Q: How does a small helical binder fit a surface where oily side chains lie among charged ones? The target is the heterocyst frequency control protein PatD from Cylindrospermopsis raciborskii.

Its sequence is: MSFKYQKYQELKTLVELLLSDVNKAHVYDPTWKSLLGEISGFFAREIAVFTDLESRQQSYQTEISKQIRLLELDMMFLQSAKQTLTIKSRLESIQQRAEILIRYCQNILEISY

The starting minibinder, 64 residues long, is: SAEADYETAKALIRLDDAVVHFVARLRRSGKASPERMRRAEETARRIKAVLESYLAILRRIFGN

Computed backbone of the complex, before any changes:
């Protein structure tokens, strides 16, 4: 496993922790904002700095960046949400984006085969 | 409303993503003049700056 792919495994693990917590919950938990901050920071420091990526790898990095930003938005509006339907909608969106992120990380990890 | 702000923020994120893809496609094509390439990249930077400013405002309103 290359150094780059080790970082995507670490990102995947962090996102899996978030997904596991959210799947068990019916309301916002403040620790999720902290964990998402860790996910976002890790991506920026350890993955977004990669250069000379081939086209497929660059596409995944771009898509991962977009999903993290959308996830941060979901978290922000979940934290402030008061209506049950809005809370449920934001939780579902967070779950879907976490699943997408995990799939992107796994796909990148499989490219080396 | 908060819901409208949420939808607007998502739209801006999608716009930034589309502009990033457009600039990347333009660069790969090799058909844009150096001047047009510079202007496209500058426009992309400005759009990203607007997005980041908007998200910073939202964080102050909804994220604290």
């Amino acid at each position: 496993m290359s150094f780059k792919y080790q970082k995507y495994q670490e990102l995947k693990t962090l996102v899996e922790l978030l997904l596991s917590d959210v799947n068990k919950a019916h309301v916002y938990d403040p620790t999720w904002k902290s964990l998402l901050g860790e996910i976002s920071g890790f991506f920026a420091r350890e993955i977004a700095v990669f250069t000379d990526l081939e086209s497929r790898q660059q596409s995944y990095q771009t898509e991962i960046s977009k999903q993290i930003r959308l996830l941060e938005l979901d978290m922000m509006f979940l934290q402030s949400a008061k209506q049950t339907l809005t809370i449920k909608s934001r939780l579902e969106s967070i779950q879907q984006r976490a699943e997408i992120l995990i799939r992107y990380c796994q796909n990148i990890l499989e490219i080396s085969y | 409303s908060a819901e409208a702000d949420y939808e607007t923020a998502k739209a801006l994120i999608r716009l930034d993503d589309a502009v990033v893809h457009f600039v990347a496609r333009l660069r790969r094509s090799g058909k844009a003049s150096p001047e047009r390439m510079r202007r496209a990249e500058e426009t992309a930077r400005r759009i990203k700056a607007v997005l980041e400013s908007y998200l910073a405002i939202l964080r102050r309103i909804f994220g604290n």

A: It has to cover the oily groups of this mostly helical site without leaving nearby charges short of water or a partner. All structures and outcomes here are computed, not measured, with each effect coming from a comparison of predicted interfaces.

Q: With the starting binder as the working design, what do the mutations A9K and N64D do?

A: A9, in the first helix, touches target L73, while the terminal N64 grazes target K33 and Q79. Computed binding goes down sharply. K9 reaches target L73 and F77, D64 has no lasting partner, and the binder's second helix loses contacts with target M76 and F77. A long, charged side chain may disrupt this oily patch, though the two mutations are not separated.

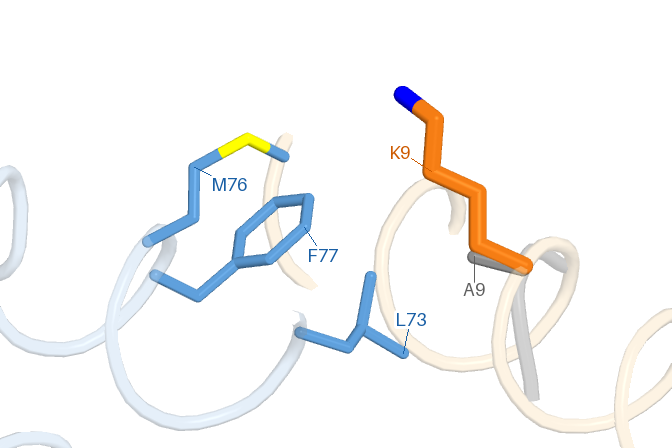
A9K beside target L73, M76 and F77, with the old side chain gray, the new one orange and target residues blue. Only one of the repeated predictions is pictured each time, with dashes for its possible hydrogen bonds; the text goes by what most predictions agree on, which may be fewer bonds.

Q: What about S1D with F62Y?

A: S1 has no stable contact, and F62, in the second helix, lies against target M76, F77 and S80. Predicted binding is about the same, so the working design stays. D1 remains free and Y62 keeps the same neighbors, suggesting room for the added hydroxyl.

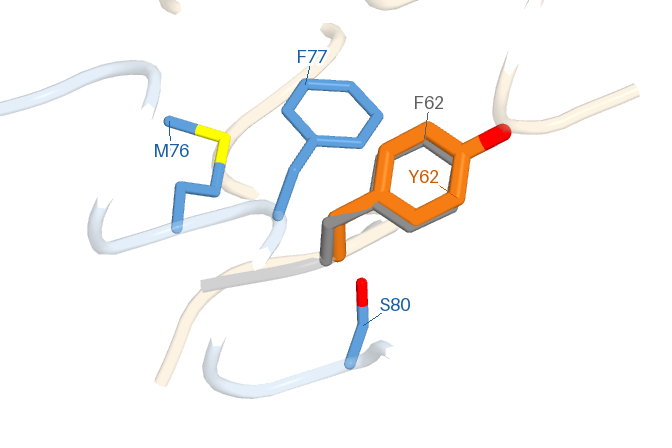
F62Y beside target M76, F77 and S80.

Q: And Y6N with I13Y?

A: In the first helix, Y6 rests against target L73, F77 and R90 and hydrogen-bonds to target D74, while I13 meets target R69 and L70. This design is expected to be a far weaker binder. It cannot be placed reliably on the target, so its contacts offer no explanation.

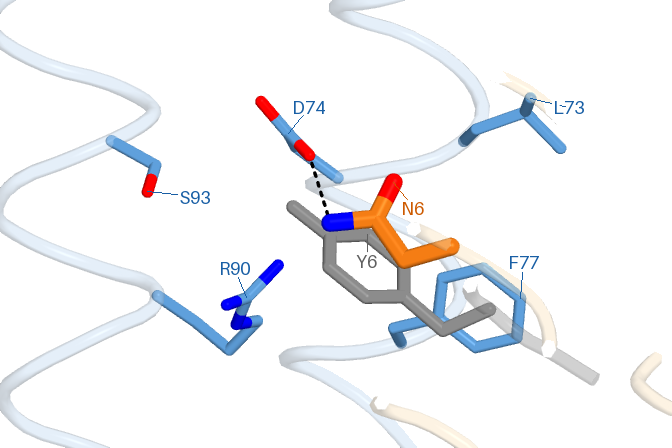
Y6N with target L73, D74, F77 and R90.

Q: How does Y6F fare alongside A9L?

A: Both original residues touch target L73, and Y6 also supplies the bond to target D74. The pair is predicted to impair binding severely. F6 keeps the ring contacts without that bond, L9 extends to target F77, and binder E3 loses its salt bridge to target R90. The missing hydroxyl, the added bulk or both could be responsible.

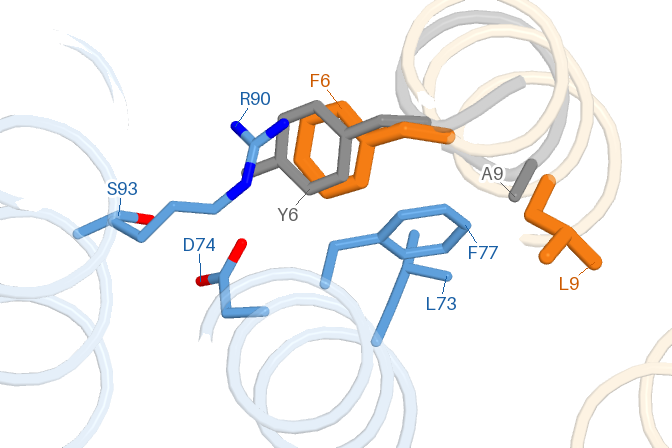
Y6F and A9L near target L73, D74, F77 and R90.

Q: What happens with I13W and N64E?

A: I13 sits against target R69 and L70, and N64 only brushes target K33 and Q79. Computed binding falls steeply, and no dependable bound arrangement emerges. Tryptophan may be too large here, but there are no reliable contacts to confirm it.

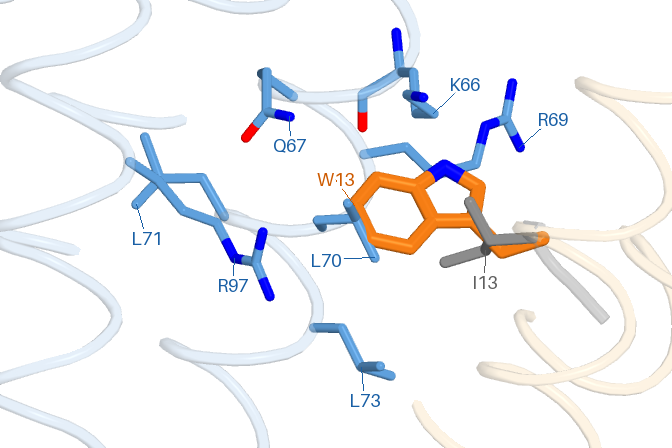
I13W laid onto the earlier design's pose, among target K66, R69, L70 and L73.

Q: What do R14E and H21Q do?

A: Along the first helix, R14 has no regular partner and H21 touches target T62. Together they are predicted to improve binding, and this becomes the working design. E14 lies along target K66 and forms a salt bridge with it, while Q21 just skims target T62 and E63. Reversing the charge near a lysine is a plausible cause, although neither mutation appears alone.

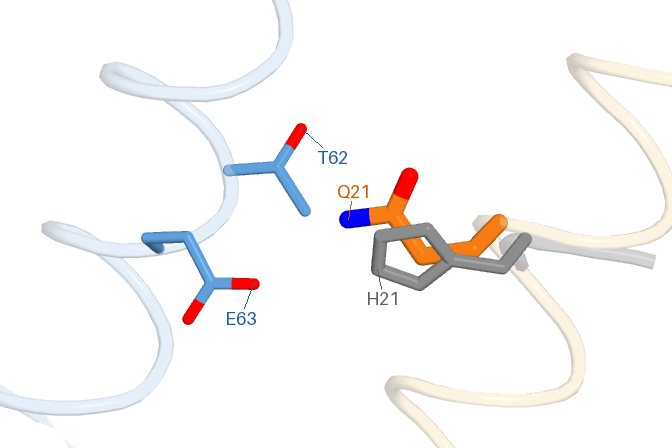
H21Q beside target T62 and E63.

Q: Suppose Y6F comes with A9S?

A: Y6 still bonds to target D74, and A9 adjoins target L73. The result is expected to be a weaker binder. F6 keeps its neighbors but lacks the hydrogen bond, and S9 still meets target L73. Both Y6F designs lose ground, which hints that the hydroxyl matters, though polar serine may also be a poor neighbor for leucine.

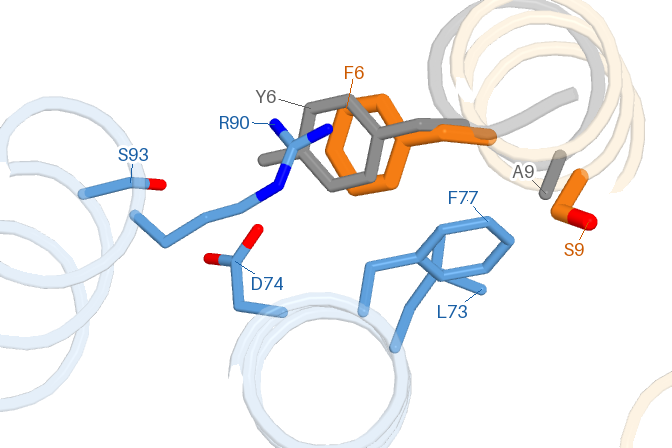
Y6F and A9S near target L73, D74, F77 and R90.

Q: What about I13L with Q21V?

A: I13 now touches target R69, L70 and L73, while Q21 has only a glancing contact with target T62 and E63. Computed binding goes down. L13 misses target L73, and V21 finds no steady partner. Leucine is as oily as isoleucine but branches differently, so shape may count, as may the loss of a polar group at binder position 21.

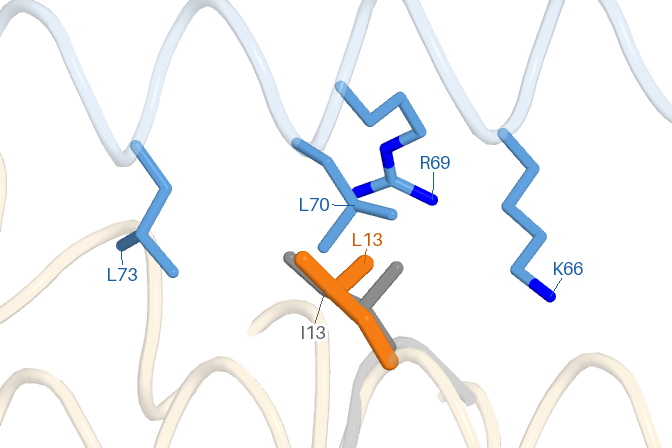
I13L among target K66, R69, L70 and L73.

Q: And I13V with R59P?

A: I13 spans target R69, L70 and L73, and R59, in the second helix, leans on target M76. These mutations are predicted to impair binding. Both new residues keep those partners, but binder Y6 and K10 lose touch with target L73. Valine may fill the space less well, or proline may distort its helix.

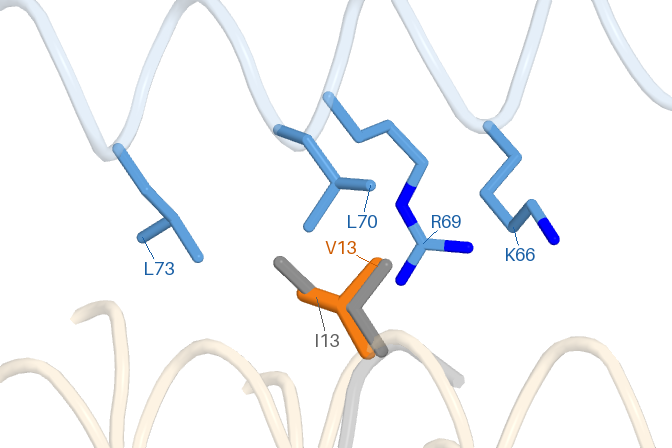
I13V among target K66, R69, L70 and L73.

Q: What follows from E14Q and F62Y?

A: E14 pairs with target K66, and F62 covers target M76, F77 and S80. Computed binding hardly moves, and neither mutation is kept. Y62 preserves its contacts, while Q14 loses the salt bridge. That bridge therefore seems dispensable, and the earlier gain may owe something to removing the binder's arginine or to H21Q.

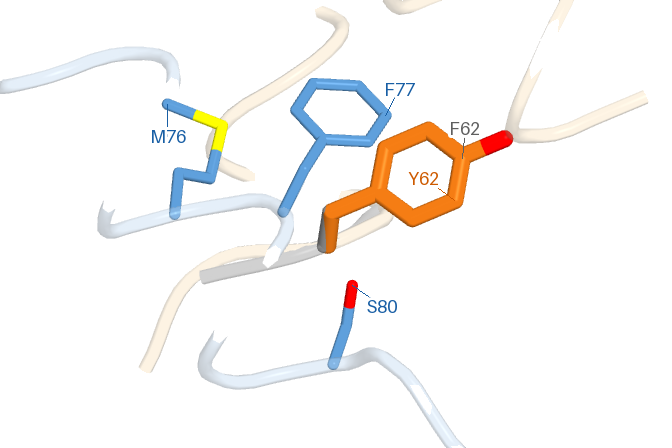
F62Y against target M76, F77 and S80.

Q: What if F62Y accompanies A24N?

A: A24, in the first helix, has no consistent contact, and F62 meets the same patch as before. Computed binding goes up, and both mutations enter the working design. N24 touches target Q58 and hydrogen-bonds to target T62, and binder R28 now reaches target S55 and the backbone of target L53. Since Y62 keeps the old contacts, the added polar contacts are the likelier explanation, though A24N is not isolated.

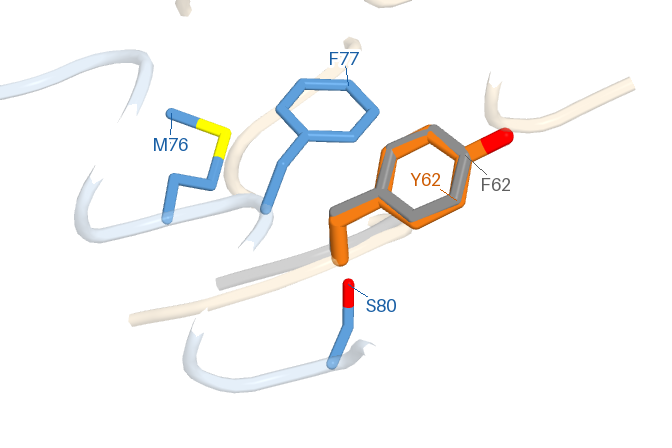
F62Y with target M76, F77 and S80.

Q: How about A2Y and E14D?

A: A2 grazes target F77, and E14 bridges to target K66. Predicted binding is essentially unchanged, so the working design stands. Y2 touches target F77, A81 and T86 and bonds to the backbone of that phenylalanine, while D14 keeps the salt bridge. The contacts do not explain why this added coverage brings no gain.

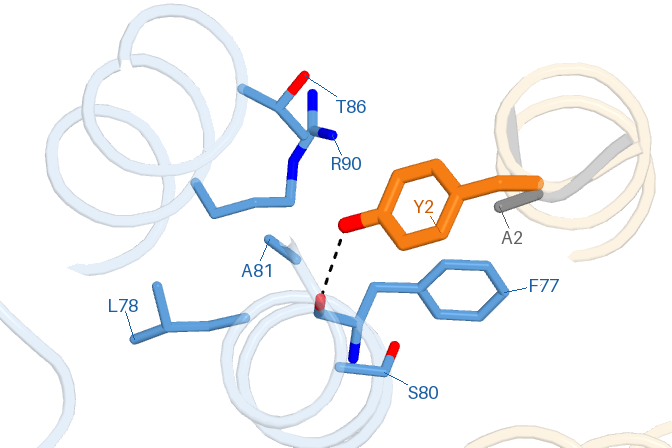
A2Y near target F77, A81 and T86.

Q: What do Q21H and K48R do?

A: Q21 now touches target T62 and hydrogen-bonds to target E63, while K48, in the second helix, has no settled partner. This is expected to be a stronger binder, and it becomes the working design. The restored H21 keeps both contacts and adds target S59. Binder V20 also meets target T62, and binder L51 meets target R69. A closer fit may outweigh R48's approach to the like charge of target R69, but the credit cannot be divided.

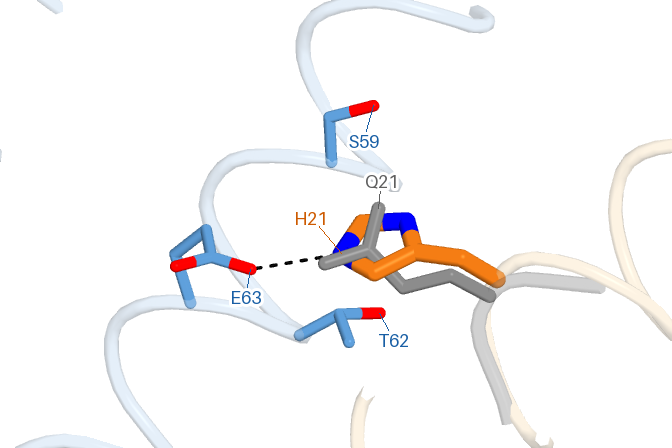
Q21H beside target S59, T62 and E63.

Q: And Y6H with Y62R?

A: Y6 contacts target L73, D74, F77 and R90, and Y62 lies over target M76, F77 and S80. The combination is predicted to impair binding. H6 still bonds to target D74 and R62 bonds to target S80, but binder K10 loses target L73. Hydrogen bonds alone may not replace the fit of the tyrosine rings.

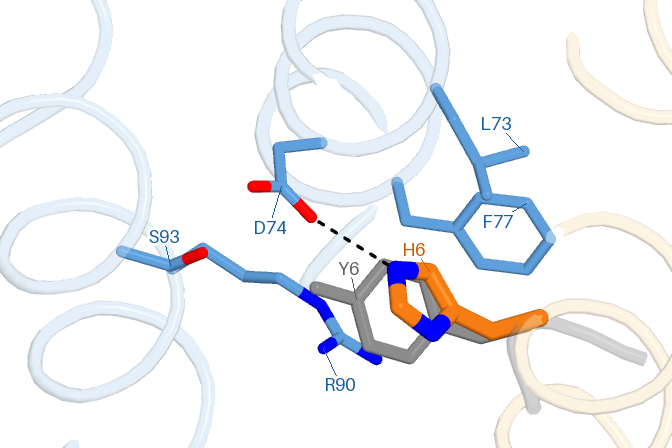
Y6H with target L73, D74, F77 and R90.

Q: What comes of I13W and L58T?

A: I13 nestles among target R69, L70 and L73, and L58, in the second helix, touches target F77. A much weaker binder is expected. W13 loses target L73, and binder K10 and V20 also lose contacts, although T58 reaches target M76 and F77. Both I13W designs fare badly, consistent with a bulky ring displacing the first helix, but each carries another mutation.

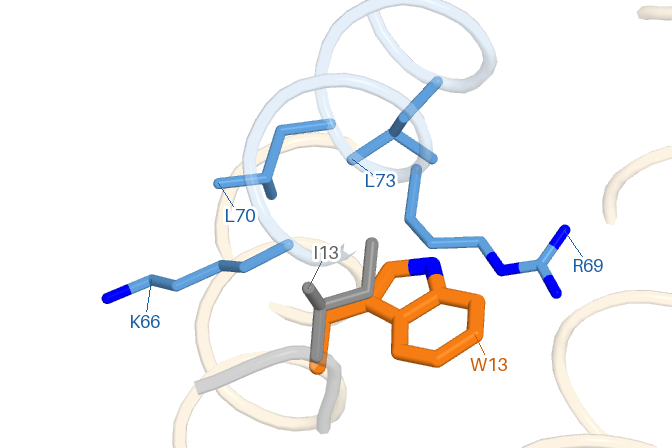
I13W among target K66, R69, L70 and L73.

Q: What about V20M and N64H?

A: V20, in the first helix, rests on target T62, and N64 lightly brushes target K33 and Q79. Computed binding stays about level, and neither is carried forward. M20 scarcely reaches target T62, while H64 makes a backbone hydrogen bond with target K33 and binder N24 bonds to target T62. Small gains and losses may cancel.

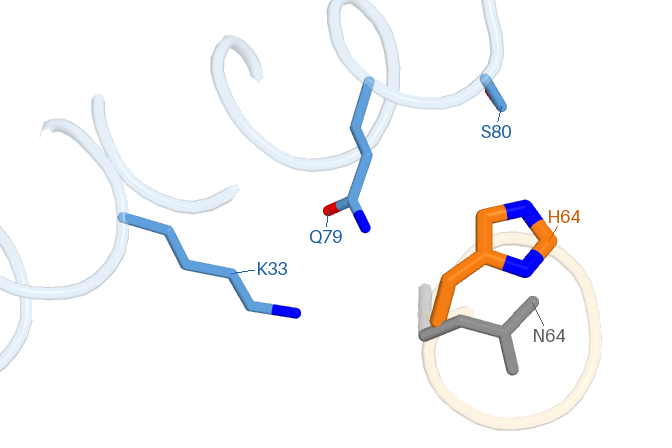
N64H near target K33, Q79 and S80.

Q: How does I13L fare with R28L?

A: I13 contacts target R69, L70 and L73. R28, farther along that helix, lies against target E54 and S55 and bonds to the backbone of target L53 and E54. Computed binding goes down. L13 again misses target L73, and L28 retains only target S55. A leucine side chain cannot hydrogen-bond, so both lost bonds and altered shape may contribute.

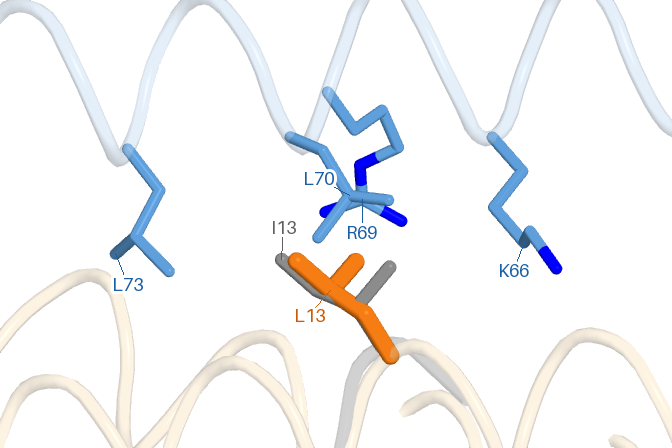
I13L beside target K66, R69, L70 and L73.

Q: Which design is best overall?

A: It is the working design carrying R14E, A24N, K48R and F62Y, with H21 as in the starting sequence. It is predicted to bind far better than the start, with a confidently modelled interface.

Its sequence is: SAEADYETAKALIELDDAVVHFVNRLRRSGKASPERMRRAEETARRIRAVLESYLAILRRIYGN

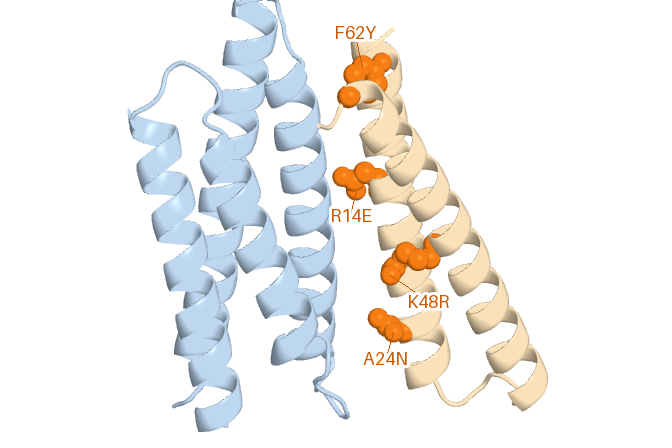
The whole final complex, with the target pale blue, the binder pale orange and side chains that differ from the start as orange spheres.

Q: What does this target want from a binder?

A: The predictions favor a close fit over target L70, L73, M76 and F77. On the binder, that means tyrosine at 6 to combine ring contacts with a bond to target D74, a small alanine at 9, isoleucine at 13, and phenylalanine or tyrosine at 62, supported by L58 and R59.

Around this core they favor polar partners. Binder E3 pairs with target R90, binder E14 and D17 with target K66, and binder E52 with target R69, although position 14 also appears to accept glutamine or aspartate. Binder H21, N24 and R28 extend the interface along the target from E63 to the loop at L53.

Because the mutations come in pairs, these preferences are inferences. The predictions argue against bulk at binder positions 9 and 13, reshaping I13, replacing Y6, putting proline in the second helix, and giving up R28's bonds to the target backbone.